# Mutating a minibinder against a geminivirus coat protein

A tryptophan sits among the strands of this binding site, along with a phenylalanine and several acidic side chains. The target is a geminivirus coat protein from Prochlorococcus, possibly one domain of it, and the binder is a helical, 65-residue minibinder.

Target sequence: MLFENPPKNIESLIAKSADLTNKPFVHSVVKINGEYEFEDEDIDLTVNILCRDKEGKRLEIYDLELELFKSNKELVLVISKLNFPDEPILWCGVKTLWMDSNNGKKCNSPKYSARLENLANRIKSFID

Starting binder: NMEGMTPKEKMVYNILSILLSDRELEYFMEHYPEEYAAMAEMTAGQVIRKGLEVRRALKEILKNQ

Backbone model:
Amino acid sequence: MLFENPPKNIESLIAKSADLTNKPFVHSVVKINGEYEFEDEDIDLTVNILCRDKEGKRLEIYDLELELFKSNKELVLVISKLNFPDEPILWCGVKTLWMDSNNGKKCNSPKYSARLENLANRIKSFID
Amino acid sequence: NMEGMTPKEKMVYNILSILLSDRELEYFMEHYPEEYAAMAEMTAGQVIRKGLEVRRALKEILKNQ
């Protein structure tokens, strides 16, 4: 899987991971806050993952917000749909769960859950 | 301790306990009690986003102590 040249930075890792898990679309990453170098002991990064089709047309319905941070030495990834704040939030830490965006309780996974879980797992596996 | 908390207050405390270190959470509750209390009016998504903003600010504040 990752026997190719390693990604240059966290943004490249995220964009490539999204390309692999949301075919046939292509993705770009916009850093909203924070910085991360791969060997840093801590992480606190917020990015948007922007989706386009093969012709470069924006597909805003697939845009994502990703939060990366460490809590109690554990890497946590939080993924939400950028343009649908009422949709469930993926929390990928010690355990993976879907969280209702309004009340914070564990909820049923949405139809698109596997794609986002795969994205989170690819990123987490490379960093962790 | 969550004794006597409403469900929304428990949600805020639980989320912030994951986002913030113990020291950061203690500092936030001690020095910004009105901001902390106001988070009980938020959705879980808003609490996560606000909590991460608070975490970033506290890292700067505590970095210089």

All structures and binding outcomes here are computed, and none has been measured. Each mutant is built from and compared with the reference, the best design so far.

## R56S

Q: Binder Arg56, in helix 4, salt-bridges target Asp44 and contacts Asn33 and Thr46. Does R56S enhance predicted affinity?

A: No, it is comparable, and the reference stays. The binder changes pose, with Ser56 grazing target Asn72, so the rearrangement may offset the lost contacts.

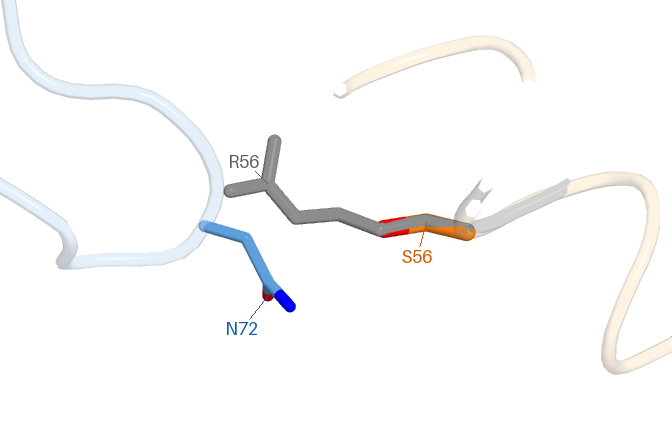
R56S near target Asn72, with the old binder laid onto the new pose (old side chain gray, new orange, target blue). These views use one predicted model apiece and draw its polar contacts as dashes; the text counts only contacts that most of the models share.

## I18M and L19R

Q: In binder helix 1, Ile18 contacts target Trp91 and Ser71, while Leu19 rests against target Phe69. Do I18M and L19R impair predicted binding?

A: Yes, it is impaired. No reliable pose emerges. A charge probably suits this aromatic patch poorly, though either mutation could be responsible.

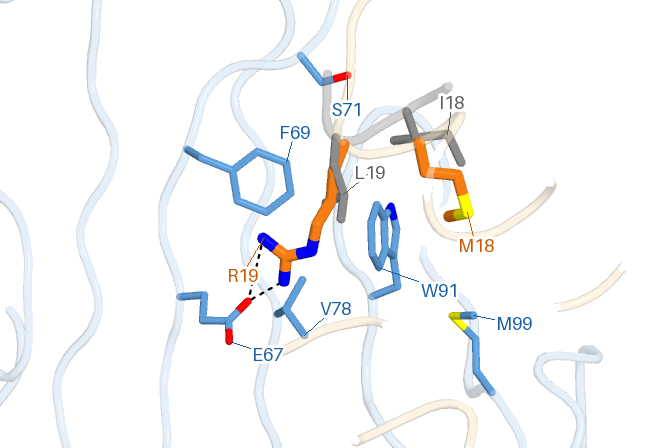
I18M and L19R with target Phe69, Ser71 and Trp91.

## H31N and L52S

Q: Binder His31 (helix 2) has no steady target contact, and Leu52 (helix 4) lies against target Glu67 and Phe69. Do H31N and L52S leave the target bound more firmly?

A: Yes, far more firmly by prediction, and this becomes the reference. Ser52 hydrogen-bonds to target Glu67, while Asn31 stays unengaged. Binder Arg55 shifts from target Asp42 and Lys70 to Asp44 and Phe69, and binder Lys59 gains a salt bridge to Asp44. A small polar residue plausibly suits the acidic surroundings, but neither mutation is tested alone.

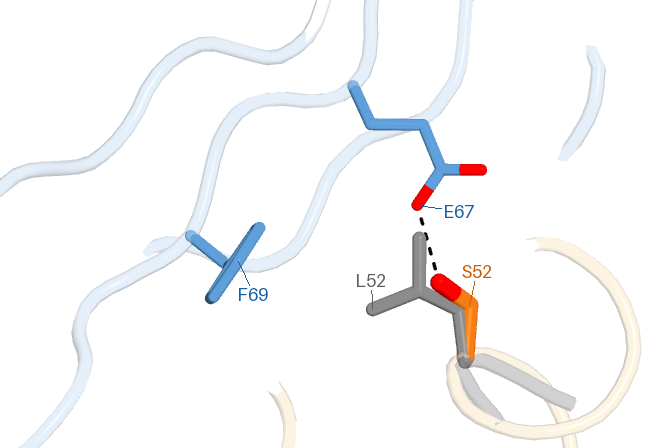
L52S with target Glu67 and Phe69.

## R56F and K59H

Q: In binder helix 4, Arg56 salt-bridges target Asp44, and Lys59 pairs with target Asp42 and Asp44. True or false: R56F with K59H would favor binding.

A: False; predicted binding is strongly disfavored. The pose changes, Phe56 meets target Asn72, and His59 disengages. Since R56S is tolerated earlier, the cost may come from losing both positive charges or adding a bulky ring.

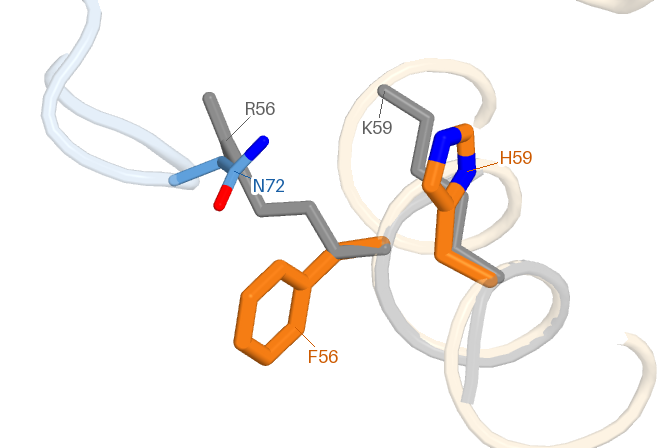
R56F and K59H with target Asn72, the old binder laid onto the new pose.

## I15W and T43S

Q: Binder Ile15 (helix 1) nestles against target Trp91 and Met99, and loop residue Thr43 brushes target Ser101 and Asn102. Do I15W and T43S enhance predicted affinity?

A: No, it is greatly diminished, with no dependable pose. Tryptophan may be too large here, although T43S could contribute.

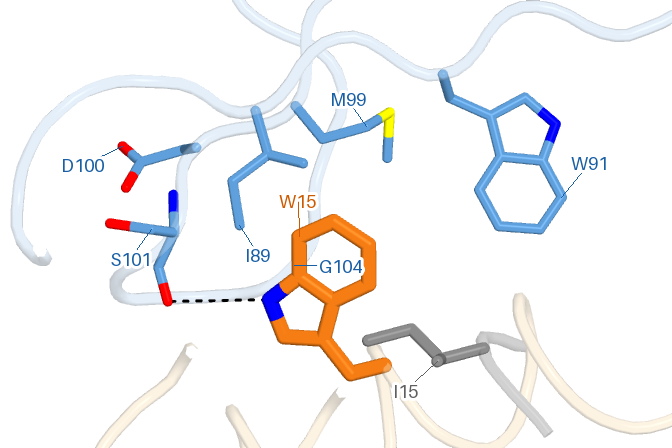
I15W with target Ile89, Trp91 and Met99.

## I15Y and L20Y

Q: In binder helix 1, Ile15 touches target Trp91 and Met99, while Leu20 lacks a steady partner. Do I15Y and L20Y impair predicted binding?

A: Yes, severely, and the binder's placement is uncertain. Crowding by a ring at position 15 again seems likely, but is not isolated.

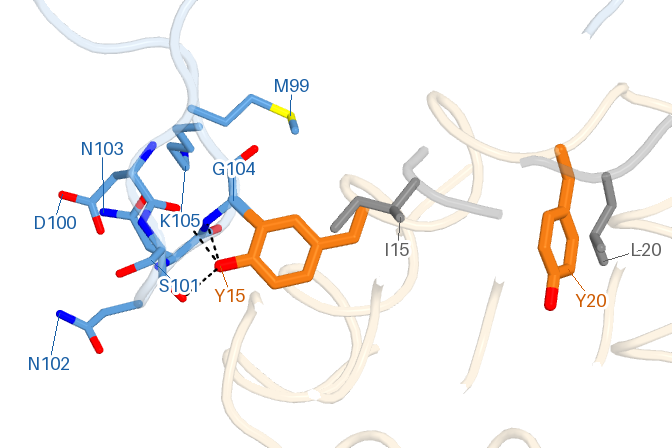
I15Y and L20Y with target Met99 through Lys105.

## N14F and A38E

Q: Neither binder Asn14 (helix 1) nor Ala38 (helix 3) steadily touches the target. I'm curious: do N14F and A38E leave it bound more firmly?

A: Yes, more firmly in the model, and both are carried forward. Phe14 only skims target Met99 and Glu38 stays unengaged, so contacts explain little of the gain.

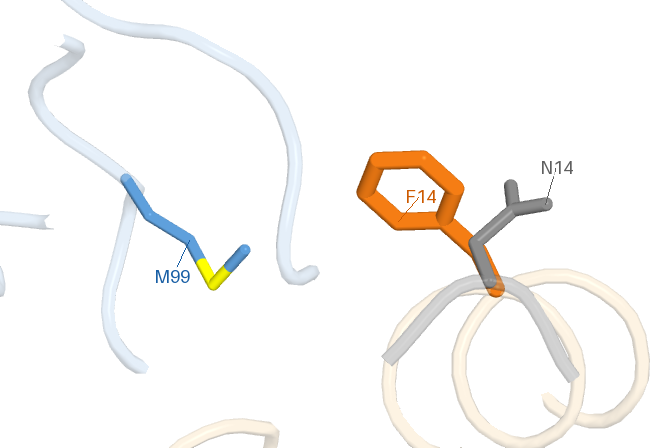
N14F with target Met99.

## E24R

Q: Binder Glu24, in helix 2, makes no lasting target contact. True or false: E24R would favor binding.

A: True, by prediction, and this is the new reference. Arg24 is also unengaged, but binder Ile18 now reaches target Phe69, and binder Ser21 hydrogen-bonds to the backbone of target Asn72. The charge reversal may complement the acidic target from a distance.

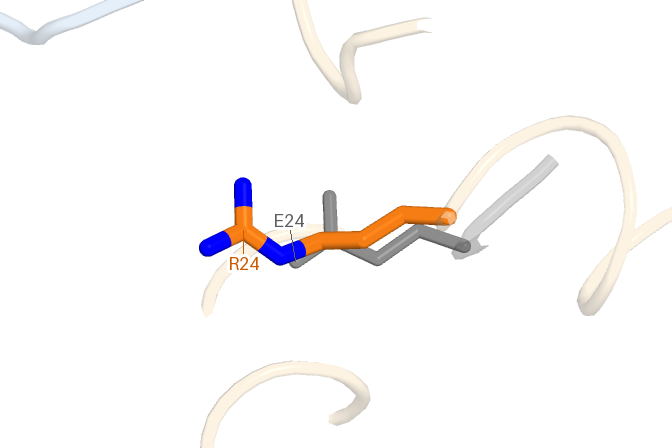
E24R, with no target residue close enough to draw.

## F14T and S21T

Q: Binder Phe14 now leans on target Met99, and loop residue Ser21 bonds to target Asn72. Do F14T and S21T enhance predicted affinity?

A: No, it is comparable, and neither is kept. Thr14 disengages and binder Ile15 loses its packing against target Trp91 and Met99. Thr21 meets target Ser71, perhaps compensating.

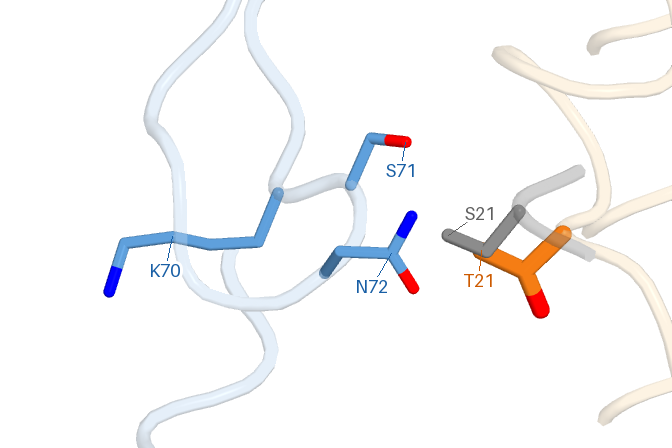
S21T with target Lys70, Ser71 and Asn72.

## D22P and R55M

Q: Binder Asp22 (helix 2) grazes target Asn72. Binder Arg55 (helix 4) salt-bridges target Asp44 and Glu67 and lies against Phe69. Do D22P and R55M impair predicted binding?

A: Yes, heavily, leaving no trustworthy pose. Methionine cannot form salt bridges, a likely cause, though proline may also disturb the backbone.

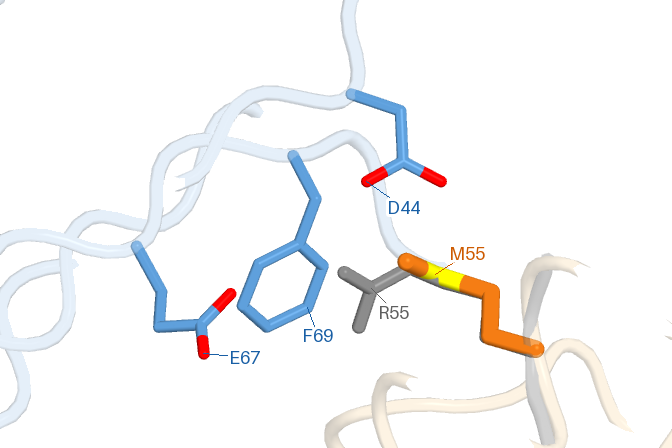
R55M laid onto the earlier pose, with target Asp44, Glu67 and Phe69.

## D22S

Q: Binder Asp22 only just reaches target Asn72. Does D22S leave the target bound more firmly?

A: No, about as firmly by prediction, so the reference stands. Ser22 has no steady contact, suggesting the original touch matters little.

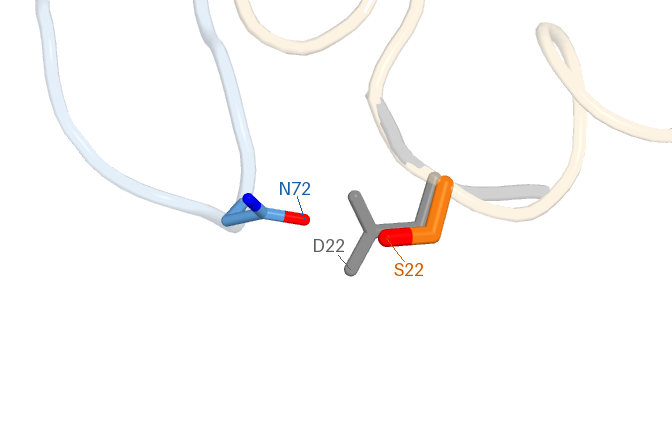
D22S with target Asn72.

## R55Y

Q: Binder Arg55 engages target Asp44, Glu67 and Phe69. True or false: R55Y would favor binding.

A: False; it is expected to disfavor binding sharply, and no pose is convincing. This lone mutation isolates position 55, where a neutral ring apparently cannot replace a positive charge between two carboxylates.

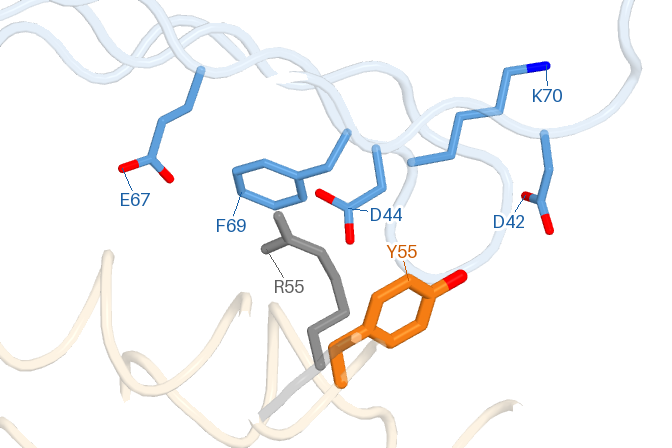
R55Y with target Asp44, Glu67 and Phe69.

## K59R

Q: Binder Lys59 salt-bridges target Asp44. Does K59R enhance predicted affinity?

A: No, it is comparable, and lysine stays. Arg59 keeps the bridge and adds a hydrogen bond to the backbone of target Asp42. Either positive side chain seems sufficient.

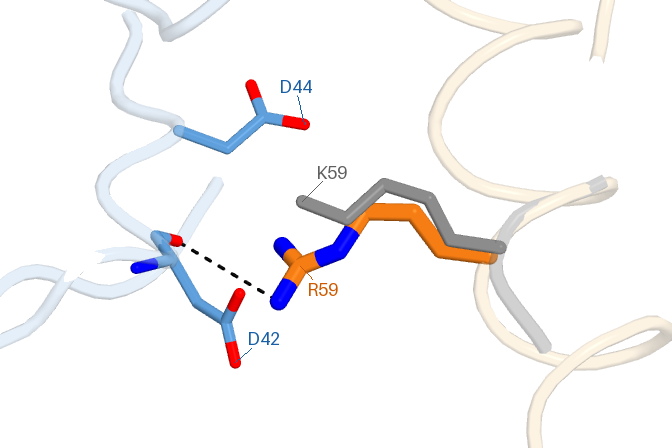
K59R with target Asp42 and Asp44.

## I18R and R55Q

Q: Binder Ile18 contacts target Phe69, Ser71 and Trp91, while binder Arg55 bridges target Asp44 and Glu67. Do I18R and R55Q impair predicted binding?

A: Yes, greatly, and the pose is unresolved. Adding charge at the aromatic patch and removing it at the acidic one may both hurt.

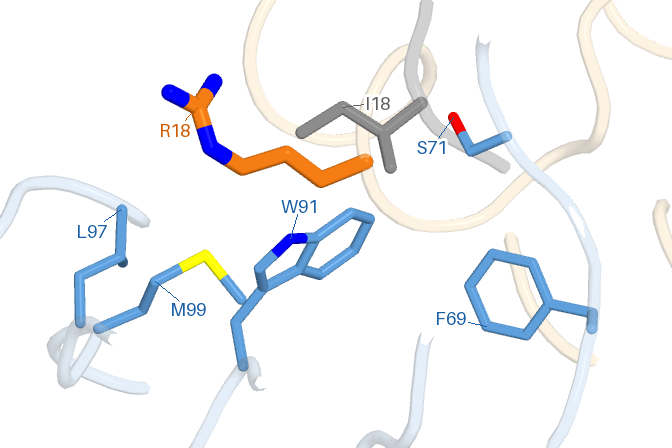
I18R with target Phe69, Ser71 and Trp91.

## L19I

Q: Binder Leu19 sits against target Phe69 and Trp91. Would you expect L19I to hold the target more firmly?

A: No, just as firmly in the model, and leucine remains. Ile19 touches the same rings, so similar hydrophobic bulk appears to serve.

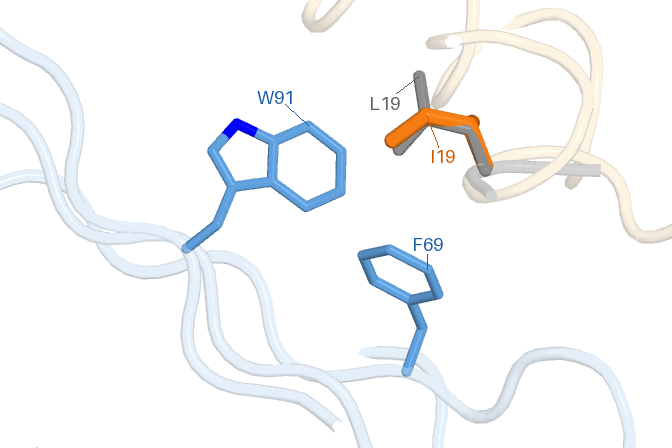
L19I with target Phe69 and Trp91.

## A44I and I48T

Q: In binder helix 4, Ala44 makes backbone hydrogen bonds with target Ser101 and Asn102, and Ile48 presses against target Ile89 and Trp91. True or false: A44I with I48T would favor binding.

A: False; predicted binding is much weaker. Ile44 keeps the backbone bonds, but Thr48 makes only glancing contacts, and binder Met11, Phe14 and Ile18 each lose some packing. Extra bulk at position 44, lost hydrophobic surface at 48, or both may loosen the fit.

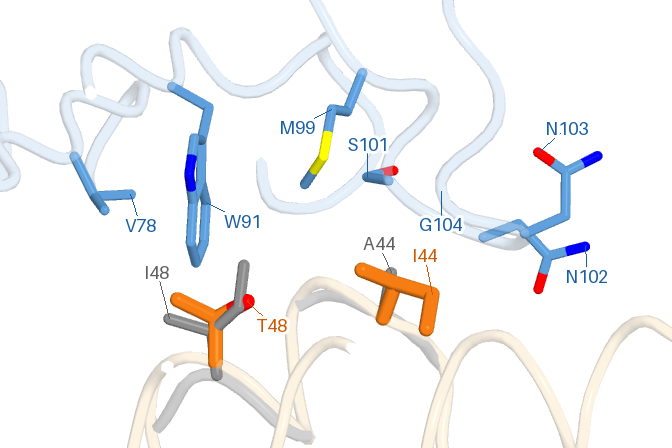
A44I and I48T with target Trp91, Ser101 and Asn102.

## R55I and K59Y

Q: Binder Arg55 and Lys59 both pair with target Asp44, and Arg55 also with target Glu67. Do R55I and K59Y enhance predicted affinity?

A: No, it falls steeply, with no credible pose. Losing both charges probably leaves these target acids short of partners.

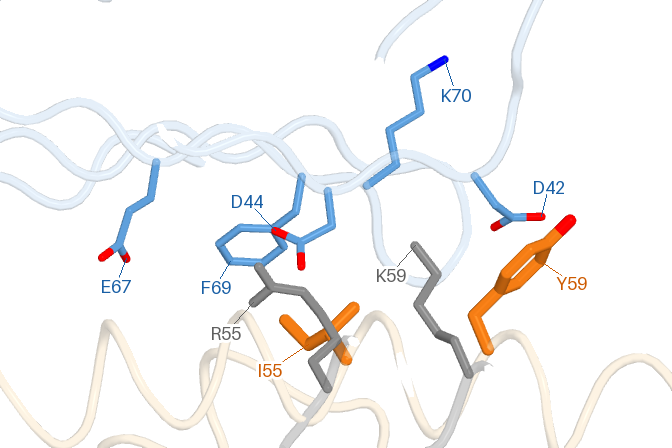
R55I and K59Y with target Asp42, Asp44 and Glu67.

## I18V and R55A

Q: Binder Ile18 rests on target Phe69 and Trp91, and binder Arg55 links target Asp44 and Glu67. Do I18V and R55A impair predicted binding?

A: Yes, severely, and the binder cannot be placed reliably. Lost salt bridges would fit every position 55 mutant, though the smaller valine may add to the cost.

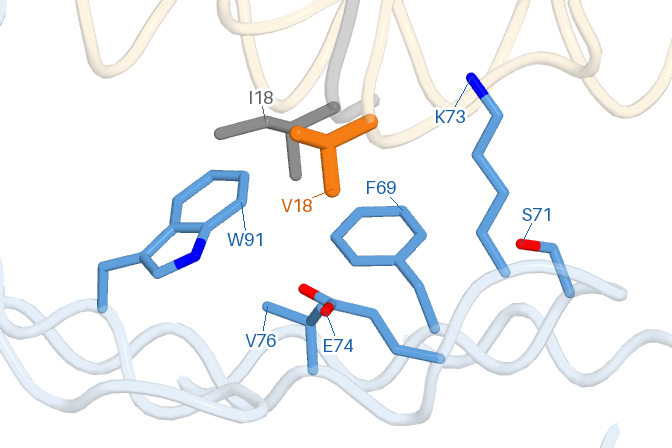
I18V with target Phe69, Ser71 and Trp91.

## The resulting design

The best design is the E24R mutant, which also carries N14F, H31N, A38E and L52S. It is predicted to bind far better than the starting binder, with a confidently modelled interface.

Final binder: NMEGMTPKEKMVYFILSILLSDRRLEYFMENYPEEYAEMAEMTAGQVIRKGSEVRRALKEILKNQ

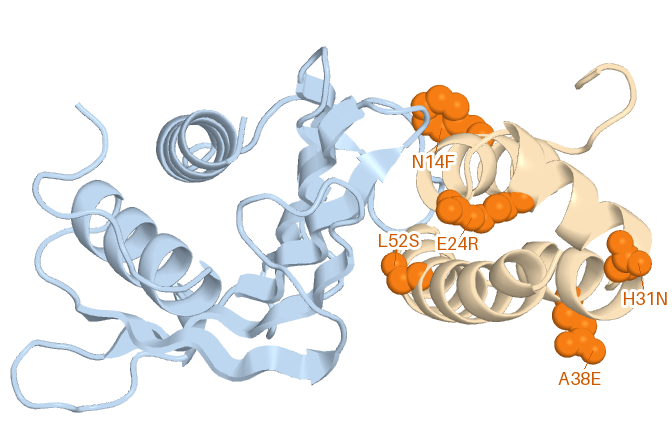
The final complex, target pale blue and binder pale orange, with side chains changed from the start as orange spheres.

## What this target wants

The predictions favor medium-sized aliphatic side chains at binder positions 15, 18, 19 and 48, covering target Phe69, Ile89, Trp91 and Met99. Beside them, the backbones of binder Ala44 and Gly45 hydrogen-bond to the target loop at Ser101.

Facing target Asp44 and Glu67, they favor binder Arg55, supported by Arg56 and by lysine or arginine at 59, probably with a small polar residue at 52. Arginine also outperforms glutamate at binder position 24, without steady contact.

The predictions argue most clearly against replacing binder Arg55. Paired mutations also suggest avoiding large rings at binder position 15, arginine at 18 or 19, bulk at 44 combined with polarity at 48, and removing the charges at 56 and 59 together.